A lone arginine stands out among the glutamates and nonpolar residues of this site on FliW, a flagellar assembly factor from Austwickia chelonae. The binder is a nanobody, numbered sequentially rather than by an antibody scheme. All structures and outcomes here are computed predictions, untested by experiment.

Target: MTATAERTSATVHMPAGMVGFPESTEFSLVEIESGVYEMLSSQDDELGFVVITPEPYFPDYDPIIDKATAERLEITDPSDAVVLLVVNIGSEEEAPVANLLAPIIVNKATHTATQVVLGDQEWPLRATIPLG

Starting nanobody: QVQLVQSGGGLVQAGGSLRLSCAASVRISSLLNIGWYRQAPGKQRELVADIFILGGTNYADSGKGRFTISRDNAKNTVYLQMNRLKPEDTAVYYCHARRVPGGRGDAWGQGTQVTVSS

The predicted pose of the binder on its target:
Amino acid sequence: MTATAERTSATVHMPAGMVGFPESTEFSLVEIESGVYEMLSSQDDELGFVVITPEPYFPDYDPIIDKATAERLEITDPSDAVVLLVVNIGSEEEAPVANLLAPIIVNKATHTATQVVLGDQEWPLRATIPLG
Amino acid sequence: QVQLVQSGGGLVQAGGSLRLSCAASVRISSLLNIGWYRQAPGKQRELVADIFILGGTNYADSGKGRFTISRDNAKNTVYLQMNRLKPEDTAVYYCHARRVPGGRGDAWGQGTQVTVSS
Repeated sequence: MTATAERTSATVHMPAGMVGFPESTEFSLVEIESGVYEMLSSQDDELGFVVITPEPYFPDYDPIIDKATAERLEITDPSDAVVLLVVNIGSEEEAPVANLLAPIIVNKATHTATQVVLGDQEWPLRATIPLG
Repeated sequence: QVQLVQSGGGLVQAGGSLRLSCAASVRISSLLNIGWYRQAPGKQRELVADIFILGGTNYADSGKGRFTISRDNAKNTVYLQMNRLKPEDTAVYYCHARRVPGGRGDAWGQGTQVTVSS
């Protein structure tokens, strides 16, 4: 078995899980291309997500994170955080879309994260991803 | 269930070129990644190149600068253009696609022989 390149992985701890999957609290995050990651449950080998950083695709994305969430994640400065967006790969007949309504907010230092539903904001649940 | 149908391949002199094609049964823009592996006799199957769902490409060192992967979404087809072929490029080439993260059930094409004579 020959691996031509070692993929870097990081552990992400999500104490509240993902929306719809509250018991899946431990993930590995593996970059597959610049700013695109597989987020794989270490507790359920059938559960995984594709996530992206928003900046290359949605430069105007500016989610407002409430104080309670920032306090739970121990985030005091925006530079302490990374935003990840879940990509829905779609069916055989649909192009992939990004969920801007429910971003994952990650504390860069602790690797603790939560998925936040931004119900009071008007970000789309199914945003077309611009492909250059 | 993703089905992959390969075409291209064959015998070519060293220094020559070949273009491999792989047609998918689903929209290739919705696959997590699609690309090419190869396996020479007695060797492990190795990545050659792939293209990811959002368009990023990855190339193994052995073909970098000589091979180009591309896709044509209208034809649901991915291509591997192989230039300046060398005898060590001789192998069976397999199209490979993944549809879901972490999942099992990768799709593989049937394989096509590429033989590069000196």

Replacements always refer to the nanobody.

## Design 1

Q: Is I53V+R99G expected to keep, gain or lose binding?

A: Likely to lose binding. In CDR2, I53 rests against target I89 and P96, while R99 in CDR3 only grazes target I89. Valine may fill less space, but the new pose is uncertain and either replacement could be responsible.

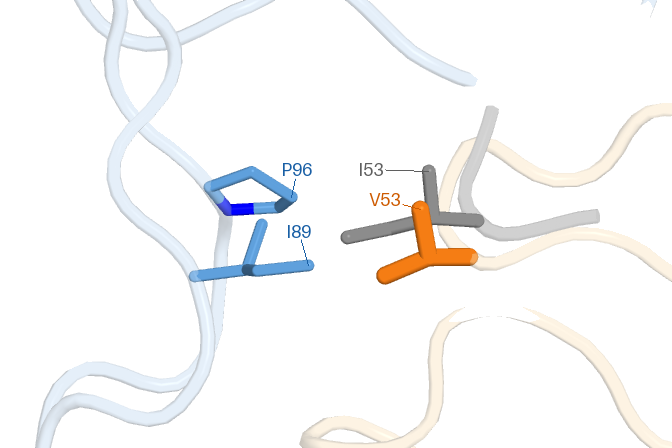
I53V beside target I89 and P96, with the old side chain gray, the new orange and the target blue. These views use one predicted model apiece and draw its polar contacts as dashes; the text goes by what most predictions agree on, which may be fewer bonds.

## Design 2

Q: Does L54N bind better or worse than the running best?

A: Far worse, by prediction. L54 in CDR2 nestles among target V36, Y57, I129 and L131. No reliable pose emerges with asparagine, whose polar amide probably suits this greasy patch poorly.

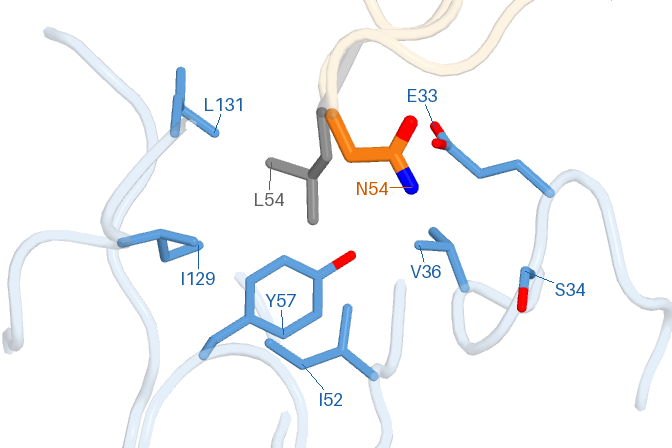
L54N laid onto the earlier pose, near target V36, Y57, I129 and L131.

## Design 3

Q: How does S30T+L54Y+R99V+P101A affect complex formation?

A: It is predicted to be strongly disfavoured. S30 in CDR1 and R99 make only glancing contacts, but L54 fills its nonpolar patch and P101 in CDR3 lies against target E38, G48 and F49. Tyrosine may crowd the patch, though the unsettled pose singles out no cause.

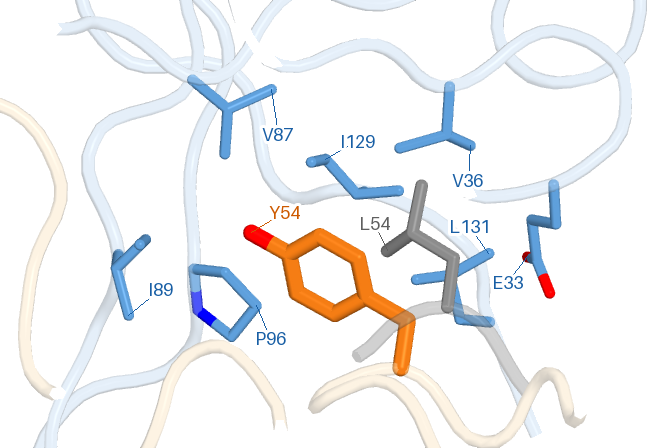
L54Y near target V36, I129 and L131.

## Design 4

Q: Should I53F+R98V+R99D+P101A keep, gain or lose binding?

A: Likely to lose much binding. The replacements alter the packing at I53 and P101, remove the salt bridge from R98 in CDR3 to target E38, and reverse the charge at 99. Without a dependable pose, their effects cannot be separated.

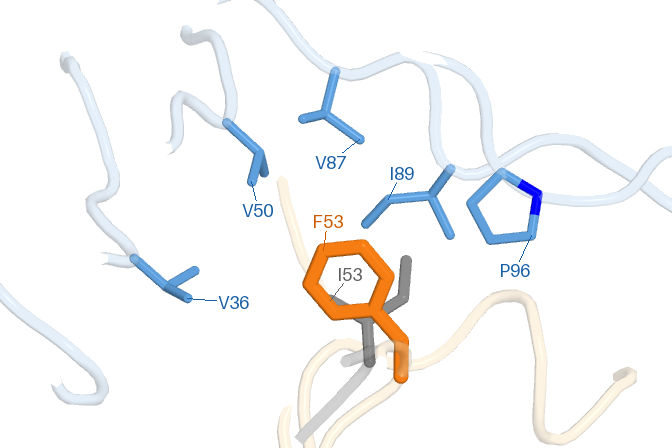
I53F near target V50, V87, I89 and P96.

## Design 5

Q: Is L32S+R99S better or worse than the running best?

A: Predicted binding is much worse. L32 in CDR1 leans on target I32 and E38, and serine offers little nonpolar surface in its place. The pose becomes doubtful, and R99S may contribute.

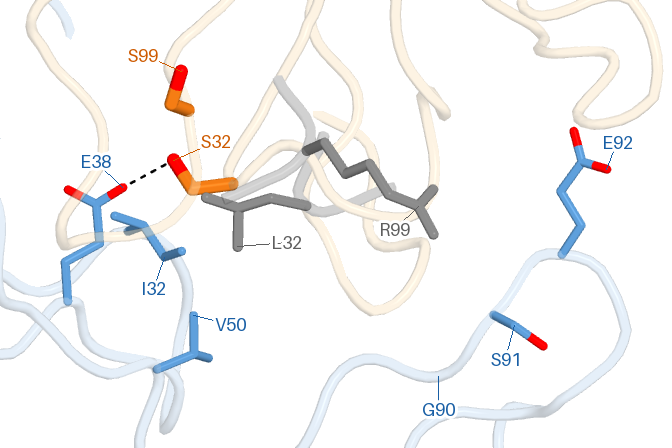
L32S+R99S near target I32, E38, S91 and E92.

## Design 6

Q: What does S29I+F52L do to complex formation?

A: It is predicted to be disfavoured. S29 in CDR1 just brushes target P96, while F52 in CDR2 covers target I32 and E33. The variant cannot be placed confidently, and the old contacts do not reveal which replacement matters.

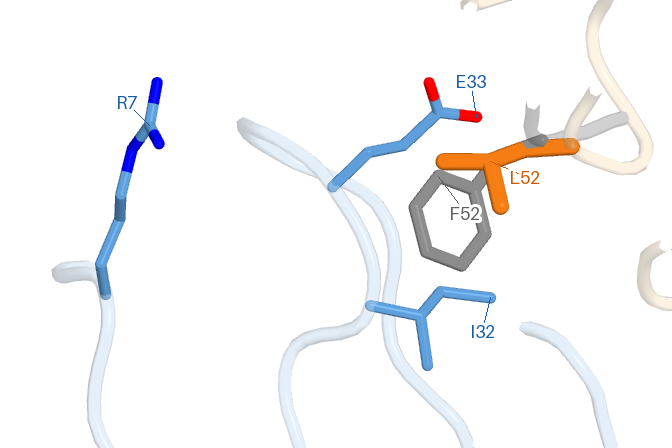
F52L near target R7, I32 and E33.

## Design 7

Q: Is S30R expected to keep, gain or lose binding?

A: Likely to keep it. Serine skims target I89, S91 and E92, whereas arginine lies along S91 and E92 and hydrogen-bonds to the S91 backbone. Losses elsewhere may offset this: binder R27 leaves target E93, binder L54 leaves target Y57, and binder G56 loses its backbone hydrogen bond to target E33. The starting design remains the running best.

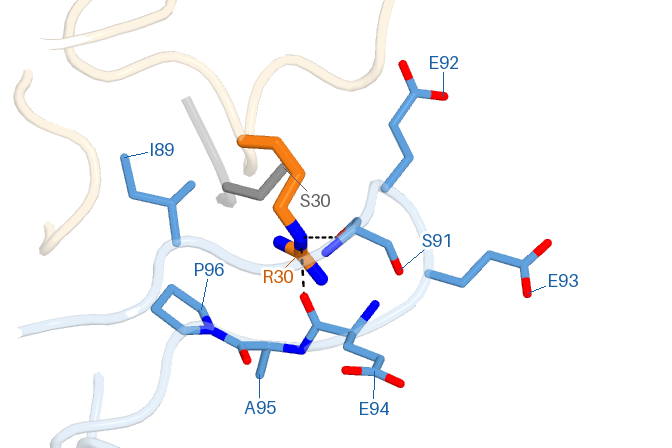
S30R beside target S91 and E92.

## Design 8

Q: Does L32G leave binding better or worse?

A: Far worse in the model, with no trustworthy pose. Glycine removes the side chain that meets target I32 and E38 and may also loosen CDR1. This suggests the serine alone could account for design 5.

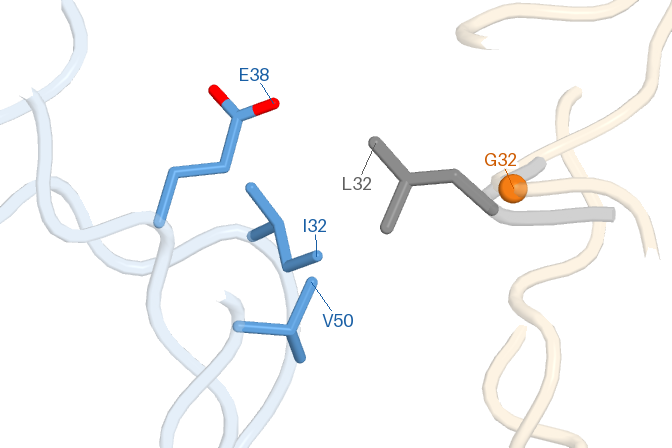
L32G laid onto the earlier pose, near target I32, E38 and V50.

## Design 9

Q: What is the effect of R99D on complex formation?

A: It is predicted to be disfavoured, and the pose is uncertain. The faint contact of R99 with target I89 hardly explains this. Arginine may instead complement the acidic target from a distance or support CDR3, which would fit the losses in the other designs replacing it.

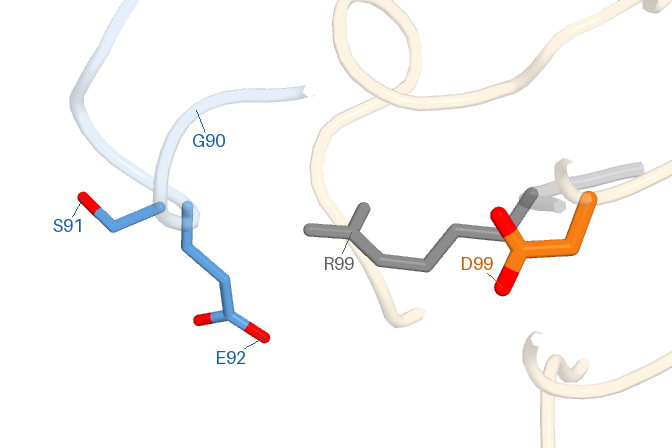
R99D near target G90, S91 and E92.

## Design 10

Q: Will I53F keep, gain or lose binding?

A: Likely to gain binding. Phenylalanine retains target I89 and P96 and also reaches V50 and V87, apparently filling a nonpolar hollow more fully. Binder L32 gains target I89, although binder R27, F52 and L54 lose target E93, E33 and L131, respectively. This becomes the running best, and design 4 probably suffers from its other replacements.

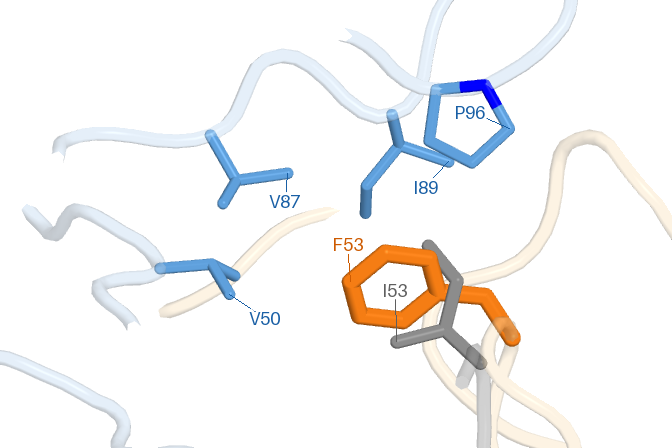
I53F among target V50, V87, I89 and P96.

## Design 11

Q: Is F53H+G56A better or worse than the running best?

A: Much worse, by prediction. Histidine puts a polar ring where F53 meets nonpolar side chains, and alanine may strain the CDR2 backbone that hydrogen-bonds to target E33. No clear pose distinguishes these explanations.

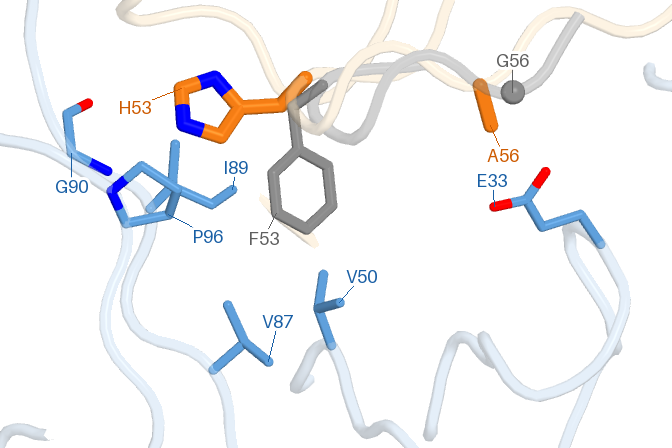
F53H+G56A near target E33, V50, V87, I89 and P96.

## Design 12

Q: How does complex formation respond to R27N+F52Y+L54N+P101Y?

A: It is predicted to be heavily disfavoured, with no convincing pose. In the running best, R27 in CDR1 touches target E92, F52 meets target I32, L54 meets target V36 and Y57, and P101 meets target G48, F49 and V50. Given design 2, L54N may be enough to explain the loss.

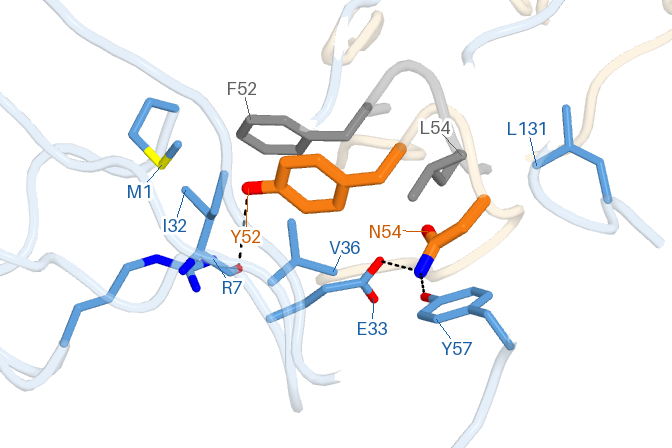
L54N+F52Y near target I32, E33, V36 and Y57.

## Design 13

Q: Is F52N+V100Y expected to keep, gain or lose binding?

A: Likely to gain binding. N52 stays against target I32 and adds a hydrogen bond to target E33, while binder G56 loses its own. Binder F53 gains target V36, and binder L54 regains target L131. Neither valine nor tyrosine at CDR3 position 100 touches the target steadily here. The amide is a plausible benefit, but neither replacement is isolated. Both carry forward.

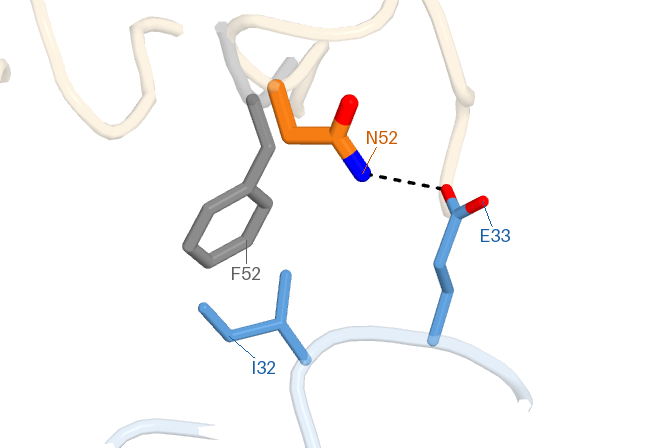
F52N beside target I32 and E33.

## Design 14

Q: Does N33L+D50E+R98V+P101A bind better or worse than the running best?

A: Better, by prediction. In CDR2, the longer E50 forms a salt bridge with target R7, where D50 has no steady contact. V98 gives up the salt bridge to target E38 but removes a positive charge close to R7. L33 in CDR1 newly grazes target R7 and I32, while A101 gives up proline's packing.

Elsewhere, binder L32 gains target I32 and V50, and framework R45 gains target A3. Binder F53, L54 and G102 lose their contacts with target V36, L131 and E38, respectively. Better charge matching around R7 may explain the gain, but the credit belongs to the set, which carries forward.

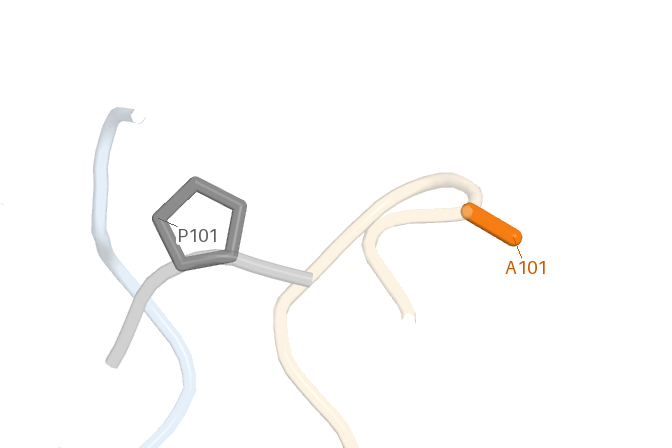
P101A with the old binder laid onto the new pose, and no target residue close enough to draw.

## Design 15

Q: What does G105K do to complex formation?

A: It is predicted to be about unaffected. Lysine in CDR3 forms a salt bridge with target E46, where glycine makes no lasting contact. Exposure to water may make that bridge worth little. The running best is unchanged.

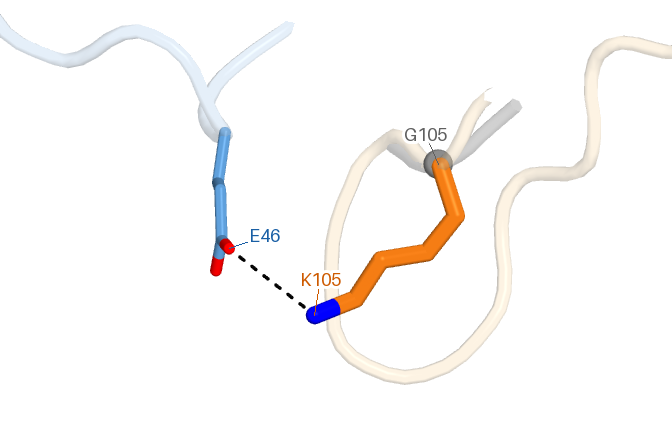
G105K beside target E46.

## Design 16

Q: Should S30D+L31Y+L32Y+L54F keep, gain or lose binding?

A: Likely to lose much binding. Aspartate brings negative charge near target E92, and tyrosine replaces L31, which only brushes target I89. Rings also replace L32, against target I32, E38, V50 and I89, and L54, against target V36 and Y57. Repulsion and crowding are both plausible, but the pose is unresolved.

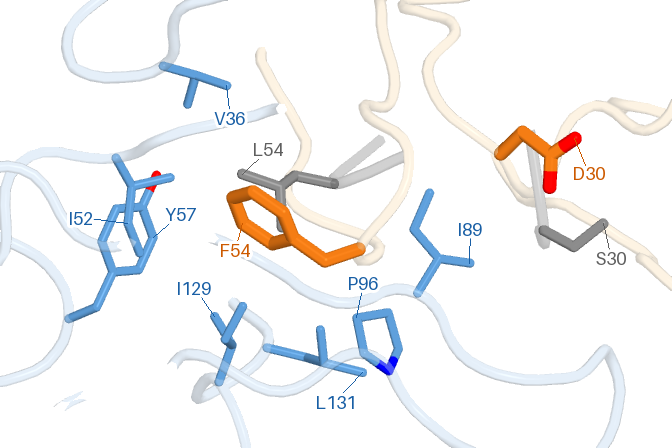
L54F+S30D near target V36, Y57, I89 and P96.

## What the target favours

Design 14 is the overall best, with a confident modelled interface and far better predicted binding than the start. It carries N33L+D50E+F52N+I53F+R98V+V100Y+P101A.

Final nanobody: QVQLVQSGGGLVQAGGSLRLSCAASVRISSLLLIGWYRQAPGKQRELVAEINFLGGTNYADSGKGRFTISRDNAKNTVYLQMNRLKPEDTAVYYCHAVRYAGGRGDAWGQGTQVTVSS

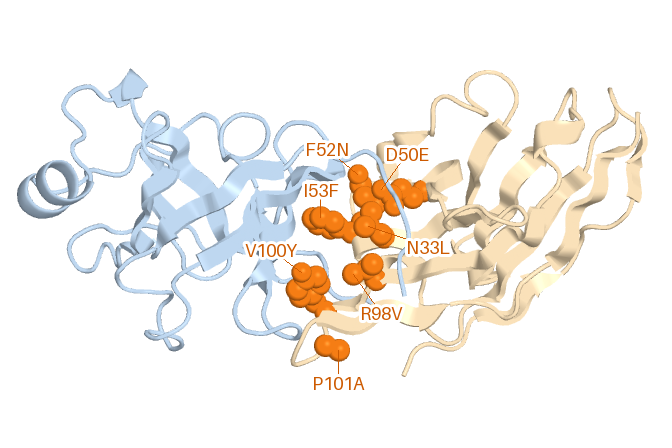
The final complex, with the target pale blue, the binder pale orange and side chains differing from the start as orange spheres.

The predictions favour a nonpolar core on the binder: phenylalanine at 53 against target V50, V87, I89 and P96, leucine at 54 against target V36 and Y57, and leucine at 32 against target I32, E38, V50 and I89.

Around it, they favour matched polar partners. Binder E50 pairs with target R7, and binder N52 with target E33. In the final model, binder Y100 lies on target G48, F49 and V50 and hydrogen-bonds to target E38. Binder R104 also pairs with that glutamate, and binder R27 with target E93. Framework Y37, R45, L47 and W108 hold the target's N-terminus.

The predictions argue against removing the side chain at 32, making 54 polar or making 99 acidic. Aromatic rings at 32 or 54 and positive charge near target R7 also look unpromising, though that evidence comes from combined replacements. Extra polar contacts at 30 or 105 bring no clear predicted gain.